# A nanobody against the YDG domain of SUVH9

The target was the YDG domain of SUVH9, a histone-lysine N-methyltransferase family member from Arabidopsis thaliana. The site combined a β-strand, a helical face and a neighboring loop.

Target sequence: GSIPGVQVGDIFFFRFELCVMGLHGHPQSGIDFLTGSLSSNGEPIATSVIVSGGYEDDDDQGDVIMYTGQGGQDRLGRQAEHQRLEGGNLAMERSMYYGIEVRVIRGLKYENEVSSRVYVYDGLFRIVDSWFDVGKSGFGVFKYRLER

Starting nanobody: AVQLQASGGGFVQPGGSLRLSCAASGFTFRYSNMNWFRQAPGKEREFVSEINGRDGSTYYADSVKGRFTISRDNSKNTVYLQMNSLRAEDTATYYCAKVIGSPELPNTIAYWGQGTQVTVSS

Folding the sequences together gives this model.
């Protein structure tokens, strides 16, 4: 859900600020979720995602996000194994099933600092669809369509 | 919400043919891997066939290879199962499903709706 005192468009300079504000508590993963032990029904529930690489180049800018699940990548970022429907990936699927919105935070490169990123809170999105997309490598990734 | 409705079942003699249809809504059909499963009374639901969303590749259970053909029409959001050379052991309720994951992976999830009855008997 939304966080009191935080508005769409608010800018954060460090990942730890997201954790302190309650926007995104996972220190490393782009998907934050309540584990099964912390959810009321024992299922993992996604609560926020960090979208890296900025905005899409298509006509759906800002309101539609095609988010790729996590896992299966080698040290060079290449897909080397199938992603698994567990952890954050399963949590996204469950939030879609139950109609639970996720907070979207966008990680953007700050143009005046080559190594710096800023994080912009972009509000609540609903996960409206998911699928398993097997690419040219033969390895599948989970895909999620998010809509504001 | 995923909605799937299988139809086209019926009563048919051994050696006969039947074509099942499955109308889909509530998701982006052209991206989705679509499956047929079947369940005979007193038995567990079993995989029959899959058609991949990305490239249309097809897969079949050994028991139906060469006799059944899965296909899809993305313009109608419909998946089909052409069943030829039907046998008594093909008698079951047939379900179409949207599958997230792969049968080889843990925690694969399937969404399915109501099935259609196929009865093969002389």
């Amino acid at each position: 859900g939304s966080i009191p005192g935080v508005q769409v468009g608010d800018i954060f300079f460090f990942r730890f600020e997201l954790c302190v504000m309650g926007l995104h508590g996972h220190p490393q993963s782009g998907i934050d979720f309540l584990t099964g032990s912390l959810s009321s029904n024992g299922e993992p529930i996604a609560t926020s995602v960090i979208v890296s690489g900025g905005y899409e180049d298509d006509d759906d800018q800002g309101d539609v996000i095609m988010y790729t699940g996590q896992g299966g990548q080698d040290r060079l970022g290449r897909q080397a194994e199938h992603q698994r429907l567990e952890g954050g990936n399963l949590a996204m699927e469950r939030s879609m099933y139950y109609g639970i919105e996720v907070r979207v935070i966008r990680g953007l490169k700050y143009e005046n600092e080559v190594s710096s990123r800023v994080y912009v809170y972009d509000g609540l999105f609903r996960i409206v669809d998911s699928w398993f997309d097997v690419g040219k490598s033969g390895f599948g990734v989970f895909k999620y369509r998010l809509e504001r | 919400a995923v909605q799937l409705q299988a139809s086209g079942g019926g009563f048919v003699q051994p050696g006969g043919s039947l074509r099942l249809s499955c109308a889909a809504s509530g998701f982006t059909f052209r991206y989705s891997n679509m499956n047929w499963f079947r369940q005979a009374p007193g038995k567990e639901r079993e995989f029959v066939s899959e058609i991949n969303g990305r490239d249309g590749s097809t897969y079949y259970a050994d028991s139906v290879k060469g006799r059944f053909t899965i296909s899809r029409d993305n313009s109608k959001n419909t998946v089909y199962l052409q069943m030829n050379s039907l046998r008594a052991e093909d008698t079951a309720t047939y379900y179409c499903a949207k599958v997230i994951g792969s049968p080889e992976l843990p925690n694969t999830i399937a969404y399915w709706g109501q099935g259609t009855q196929v009865t093969v008997s002389s």

The strand included target Asp129 to Val134, the helix carried Glu93 and Tyr97, and the loop held His82, Arg84 and Leu85. Numbering is sequential along each chain, not by an antibody scheme.

All structures and binding outcomes here were predicted, not measured. Each variant mutated the incumbent, the best binder so far, and was compared with it.

## The strand and the residues around it

R54N/K98Y replaced binder Arg54 and Lys98, which formed salt bridges with target Asp133 and Asp129, respectively. Predicted binding worsened greatly. No reliable pose emerged; removing both positive charges from beside an acidic strand was a plausible cause.

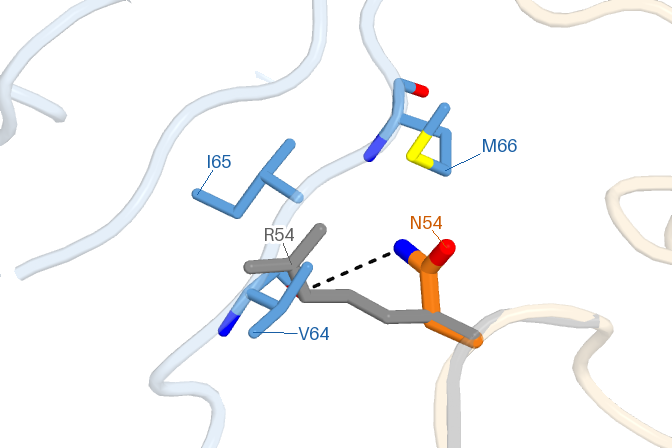
R54N near target Val64, Ile65 and Met66, with the old binder laid onto the new pose (in close-ups, old side chain gray, new orange, target residues blue). Dashes in these pictures mark polar contacts in a single prediction; the discussion ignores those that don't recur across predictions.

D55S changed binder Asp55, a CDR2 residue with no consistent target contact. The variant was predicted to bind slightly better and became the incumbent. Ser55 found no partner either, although binder Ser102 now met target Phe132. Shedding negative charge may have suited the acidic strand.

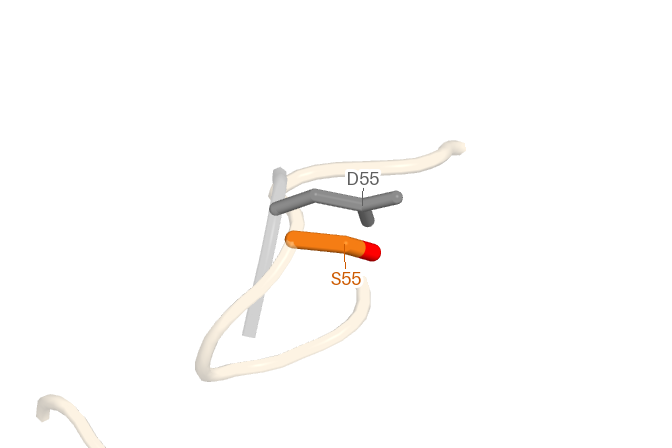
D55S, with no target residue close enough to draw.

T28N/I100M altered binder Thr28, hydrogen-bonded to target Asp129, and binder Ile100, which rested against target Phe142. Predicted binding went down. The pose was too uncertain to explain why.

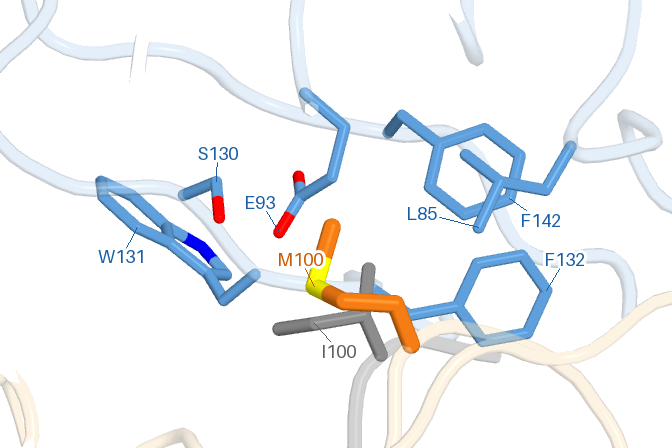
I100M among target Leu85, Glu93, Trp131 and Phe142.

I100V/T108F shortened that same isoleucine and replaced binder Thr108, which grazed target Leu85. The variant outperformed the incumbent in the prediction, and both mutations were kept. Val100 lay against target Trp131 as well as Phe142, while Phe108 remained peripheral. Valine may have fitted the aromatic patch better, but its effect was not isolated.

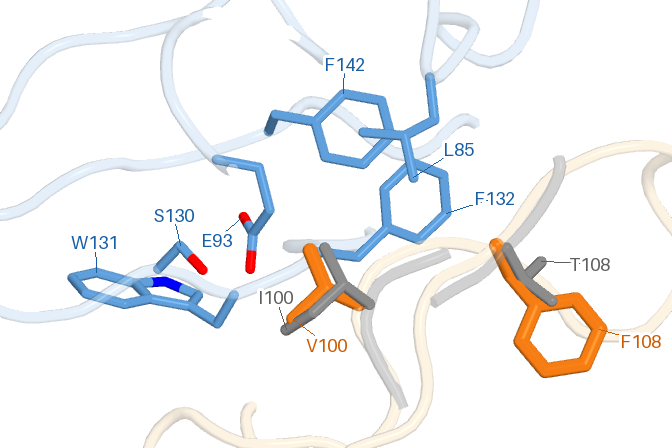
I100V/T108F with target Leu85, Glu93, Trp131 and Phe142.

## The target loop and the end of the strand

N52Q/N107D changed binder Asn52, which lacked a stable partner, and Asn107, which brushed target Leu85. Predicted binding improved, and both mutations were carried forward. Gln52 reached target Val134. Asp107 formed a salt bridge with target Arg84 and a hydrogen bond to the Leu85 backbone, gains that apparently outweighed the like charge of nearby target Glu86.

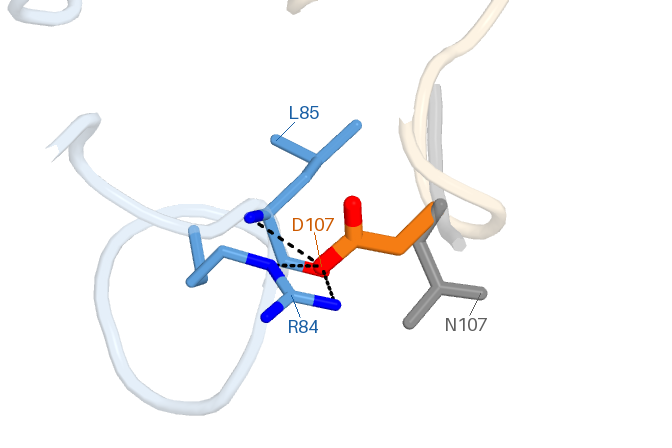
N107D beside target Arg84 and Leu85.

N33K/R54Y replaced binder Asn33, hydrogen-bonded to the backbone of target Phe132, and binder Arg54, paired with target Asp133. This variant was expected to bind far worse. Both new side chains only skimmed those partners, suggesting that one or both polar links mattered.

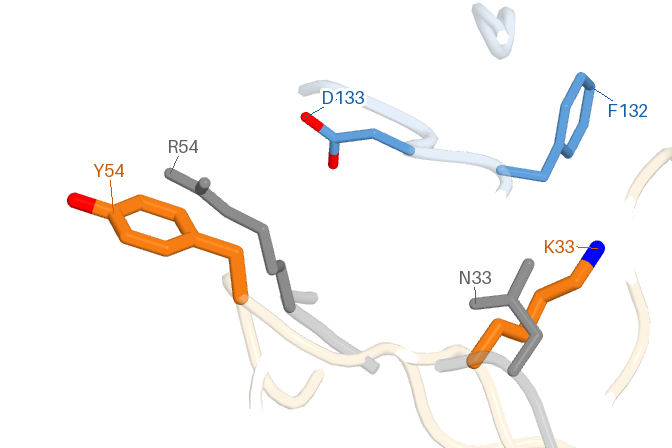
N33K/R54Y with target Phe132 and Asp133.

## Around target His82 and Phe132

Q52I/S102F changed binder Gln52 and Ser102, which touched target Val134 and Phe132, respectively. Computed binding fell. Ile52 kept its partner, and Phe102 added target His82, but binder Leu105 lost its own contact with that histidine. The ring may simply have displaced a useful neighbor.

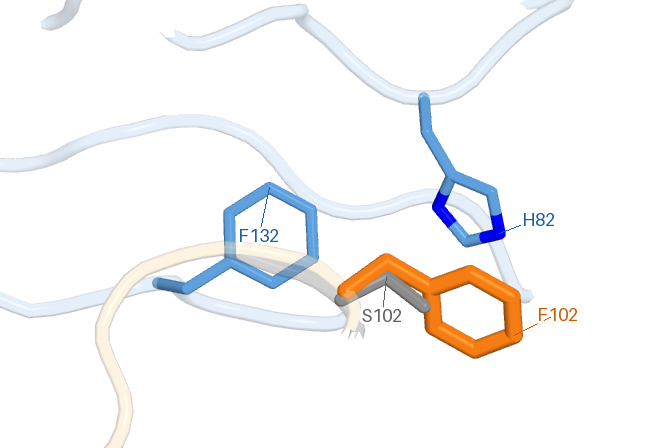
S102F with target His82 and Phe132.

F27D/S102Y replaced binder Phe27, at the fringe of target Asp129, and again binder Ser102, against target Phe132. The variant was predicted to underperform the incumbent. Tyr102 likewise took over target His82 from binder Leu105, while Asp27 sat near target Glu147. Crowding, charge repulsion or both could have been responsible.

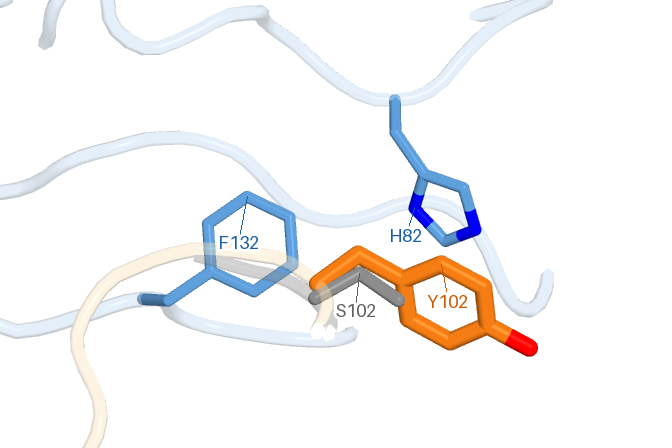
S102Y with target His82 and Phe132.

## The strand aspartates and the helix edge

R54H/I109F altered binder Arg54, salt-bridged to target Asp133, and binder Ile109, which leaned on target Leu85. Modelled binding worsened. His54 offered a hydrogen bond in place of the salt bridge, and Phe109 left the leucine for target Glu93 and Tyr97. Histidine, shorter and mostly neutral, was probably a poor substitute for arginine, though either mutation could have contributed.

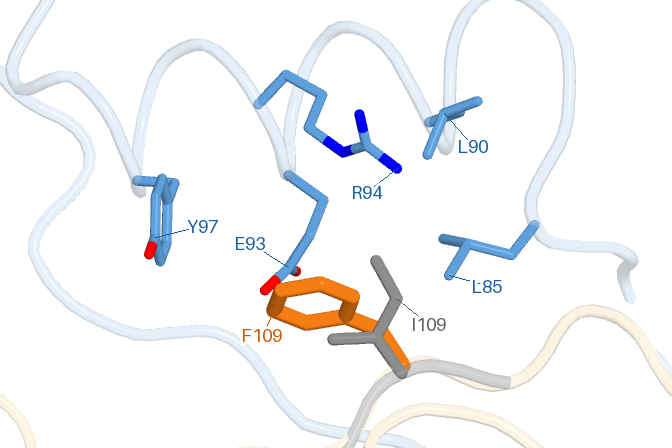
I109F among target Leu85, Leu90, Glu93, Arg94 and Tyr97.

T28F/R54H changed the binder's Thr28 and Arg54, polar partners of target Asp129 and Asp133. The variant was predicted to bind far worse. Phe28 lay against target Asp129 and Arg145 and made a backbone hydrogen bond to Val128, while His54 formed no salt bridge. Packing against target Val134 was lost, as was that between binder Val100 and target Trp131, suggesting an unfavorable shift of the binder.

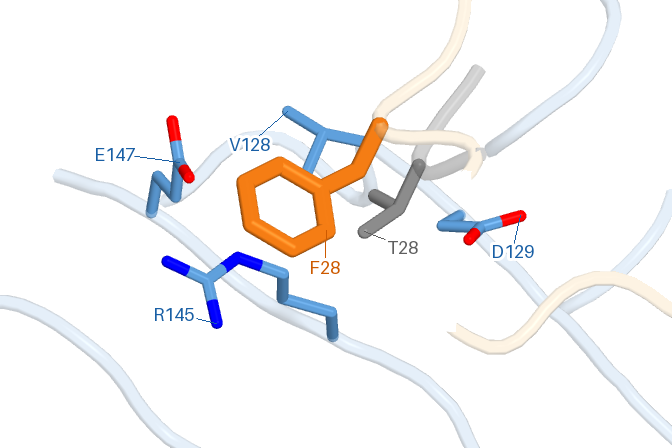
T28F near target Val128, Asp129, Arg145 and Glu147, with the old binder laid onto the new pose.

## CDR3 across the aromatic patch, loop and helix

V100L/D107N replaced binder Val100, against target Trp131 and Phe142, and binder Asp107, bonded to target Arg84 and Leu85. Predicted binding dropped. Leu100 touched more of the target, but Asn107 lost the salt bridge and backbone hydrogen bond. The extra packing apparently did not compensate.

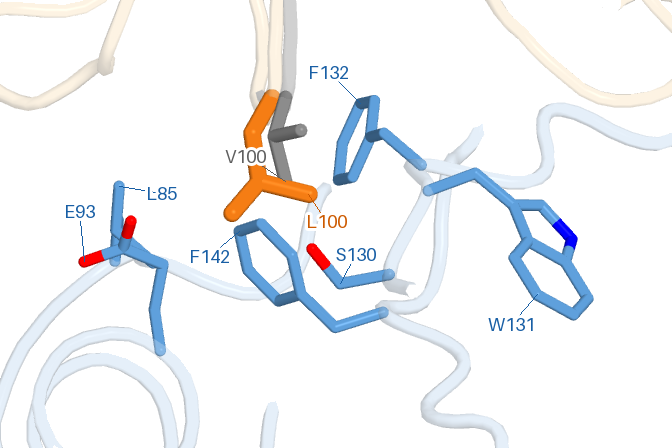
V100L among target Leu85, Glu93, Ser130, Trp131 and Phe142.

D107S changed only the binder aspartate that held target Arg84 and Leu85. The variant underperformed the incumbent in the prediction. Ser107 kept just a glancing contact with the leucine, and binder Tyr111 lost its hydrogen bond to target Glu93. This single mutation supported a role for the carboxylate.

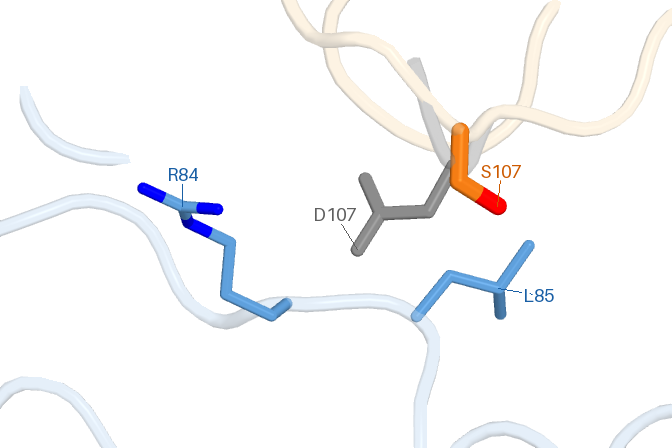
D107S beside target Arg84 and Leu85.

G101E/Y111M replaced binder Gly101, which skimmed target Phe132 and Phe142, and binder Tyr111, hydrogen-bonded to target Glu93. Predicted binding worsened sharply, and the binder could not be placed reliably. Glutamate may have strained CDR3 or put charge against aromatic rings, and methionine lacked tyrosine's hydroxyl.

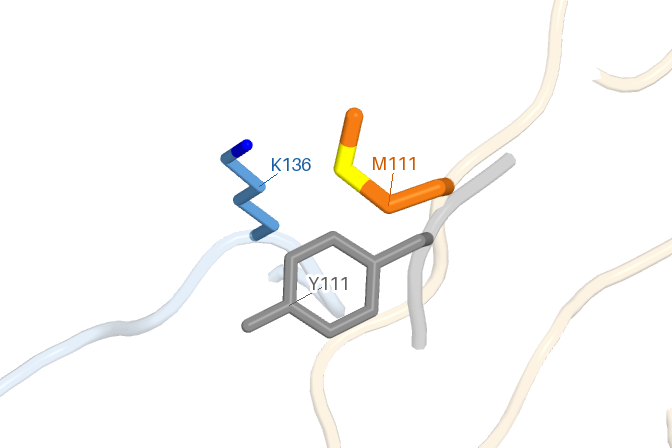
Y111M near target Lys136, with the old binder laid onto the new pose.

V100I/D107N revisited binder Val100 on the target's aromatic patch and binder Asp107 on its loop. The variant was expected to bind less well. Ile100 traded target Trp131 for Glu93 and Ser130, and Asn107 again lost the polar links to the loop. Given D107S, the missing carboxylate might alone have explained the decline.

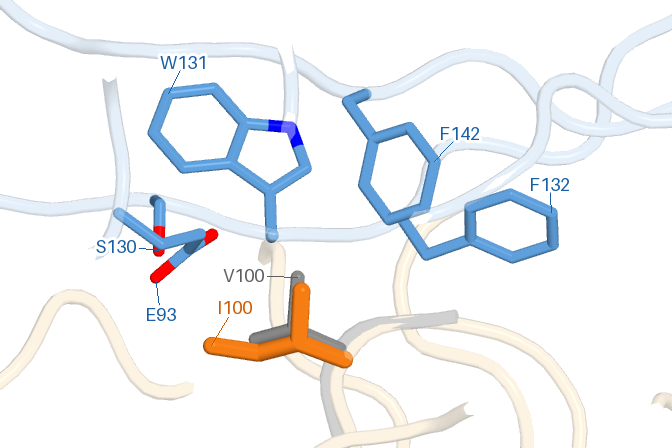
V100I among target Glu93, Ser130, Trp131, Phe132 and Phe142.

I109Y replaced only binder Ile109, which rested on target Leu85. Computed binding went down. Tyr109 instead contacted target Arg94 and hydrogen-bonded to it. As with phenylalanine here, the ring abandoned the leucine, suggesting that the aliphatic contact was worth more than new ones on the helix.

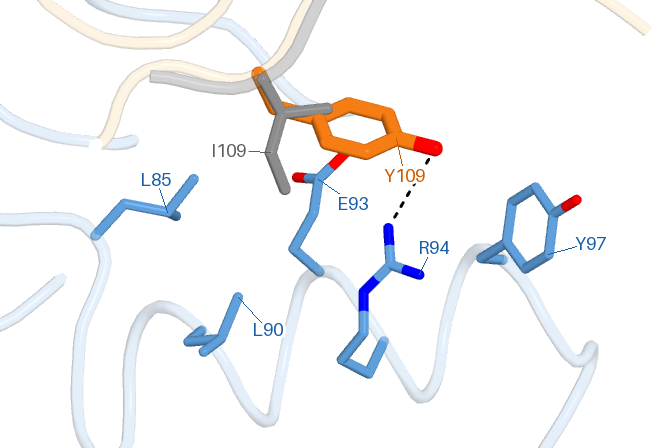
I109Y among target Leu85, Leu90, Glu93, Arg94 and Tyr97.

## The rim of the interface

T28Y/P106Y changed binder Thr28, hydrogen-bonded to target Asp129, and binder Pro106, which grazed target Arg84. The variant was predicted to fall short of the incumbent. Tyr28 gained hydrogen bonds to target Arg145 and Glu147, while Tyr106 had no lasting contact. Binder Gln52 lost target Val134 and binder Arg54 lost its salt bridge, so the gains in CDR1 may have come at CDR2's expense.

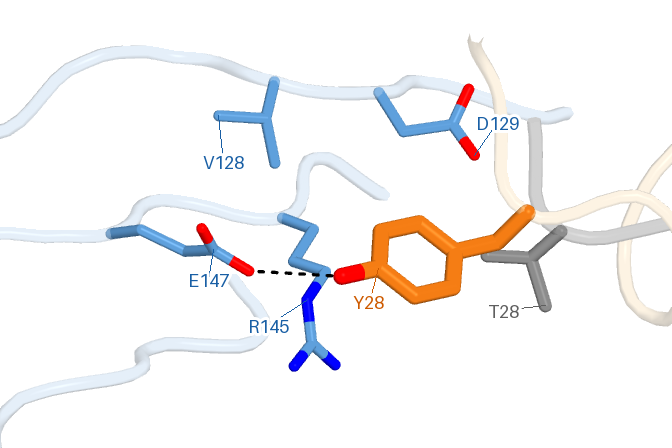
T28Y with target Val128, Asp129, Arg145 and Glu147.

M34L/F108Y altered binder Met34, which had no regular target partner, and Phe108, which brushed target Leu85. Predicted binding held about level, and the incumbent stayed. Leu34 and Tyr108 engaged the target no more than their predecessors, consistent with conservative changes away from the main contacts.

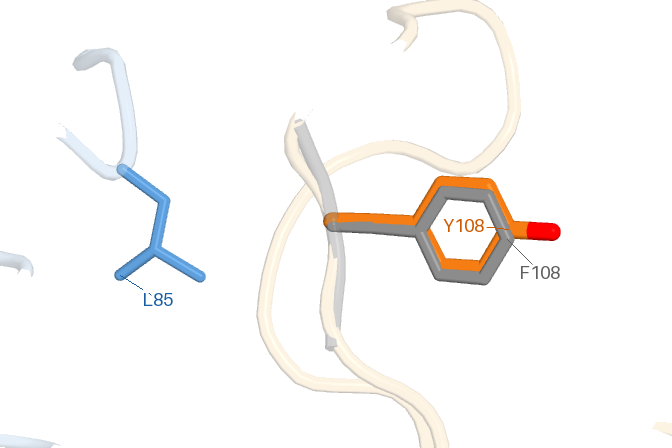
F108Y beside target Leu85.

Q52T/F108W replaced binder Gln52, against target Val134, and again binder Phe108, at the edge of target Leu85. The variant was predicted to bind worse. Trp108 stayed peripheral, while Thr52 lost the valine contact, perhaps because it was too short.

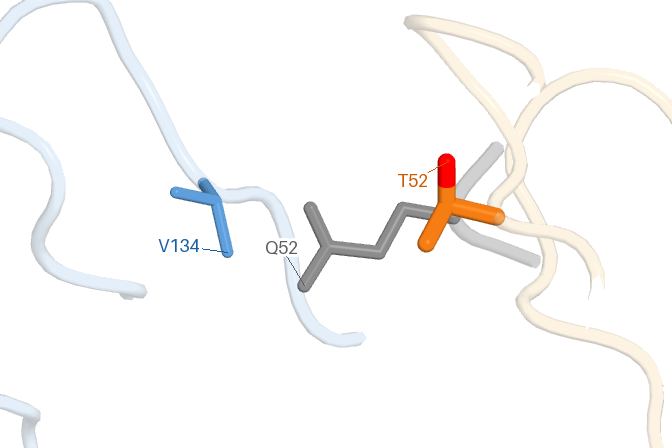
Q52T with target Val134.

## The interface as a whole

The best design was the N52Q/N107D variant, carrying N52Q/D55S/I100V/N107D/T108F in all. It was predicted to bind far better than the starting nanobody, with moderate confidence in the modelled interface.

Final sequence: AVQLQASGGGFVQPGGSLRLSCAASGFTFRYSNMNWFRQAPGKEREFVSEIQGRSGSTYYADSVKGRFTISRDNSKNTVYLQMNSLRAEDTATYYCAKVVGSPELPDFIAYWGQGTQVTVSS

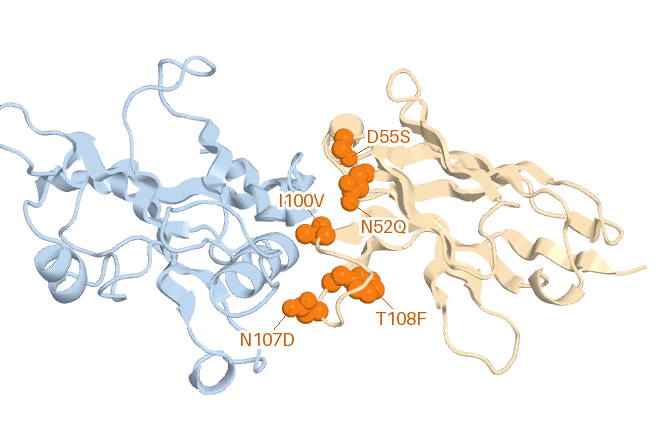
The final complex, with the target pale blue, the binder pale orange and side chains that differ from the start as orange spheres.

Along the strand, the predictions favored polar complementarity: binder Thr28 and Lys98 at target Asp129, binder Arg54 at target Asp133, and binder Asn33 at the backbone of target Phe132. These positions were only mutated in pairs, so their individual weights remained uncertain. At the target loop, the predictions favored an aspartate at binder position 107, opposite target Arg84.

Packing was best with modest side chains: binder Val100 on target Trp131 and Phe142, binder Ser102 on target Phe132, and binder Ile109 on target Leu85. Binder Gln52 had the length to reach target Val134, and binder Tyr111 supplied a hydrogen bond to target Glu93.

The predictions argued against removing the binder's charges at 54, 98 or 107, and against aromatic rings at 28, 102 or 109. Larger residues often made new contacts, but the variants carrying them tended to lose established ones.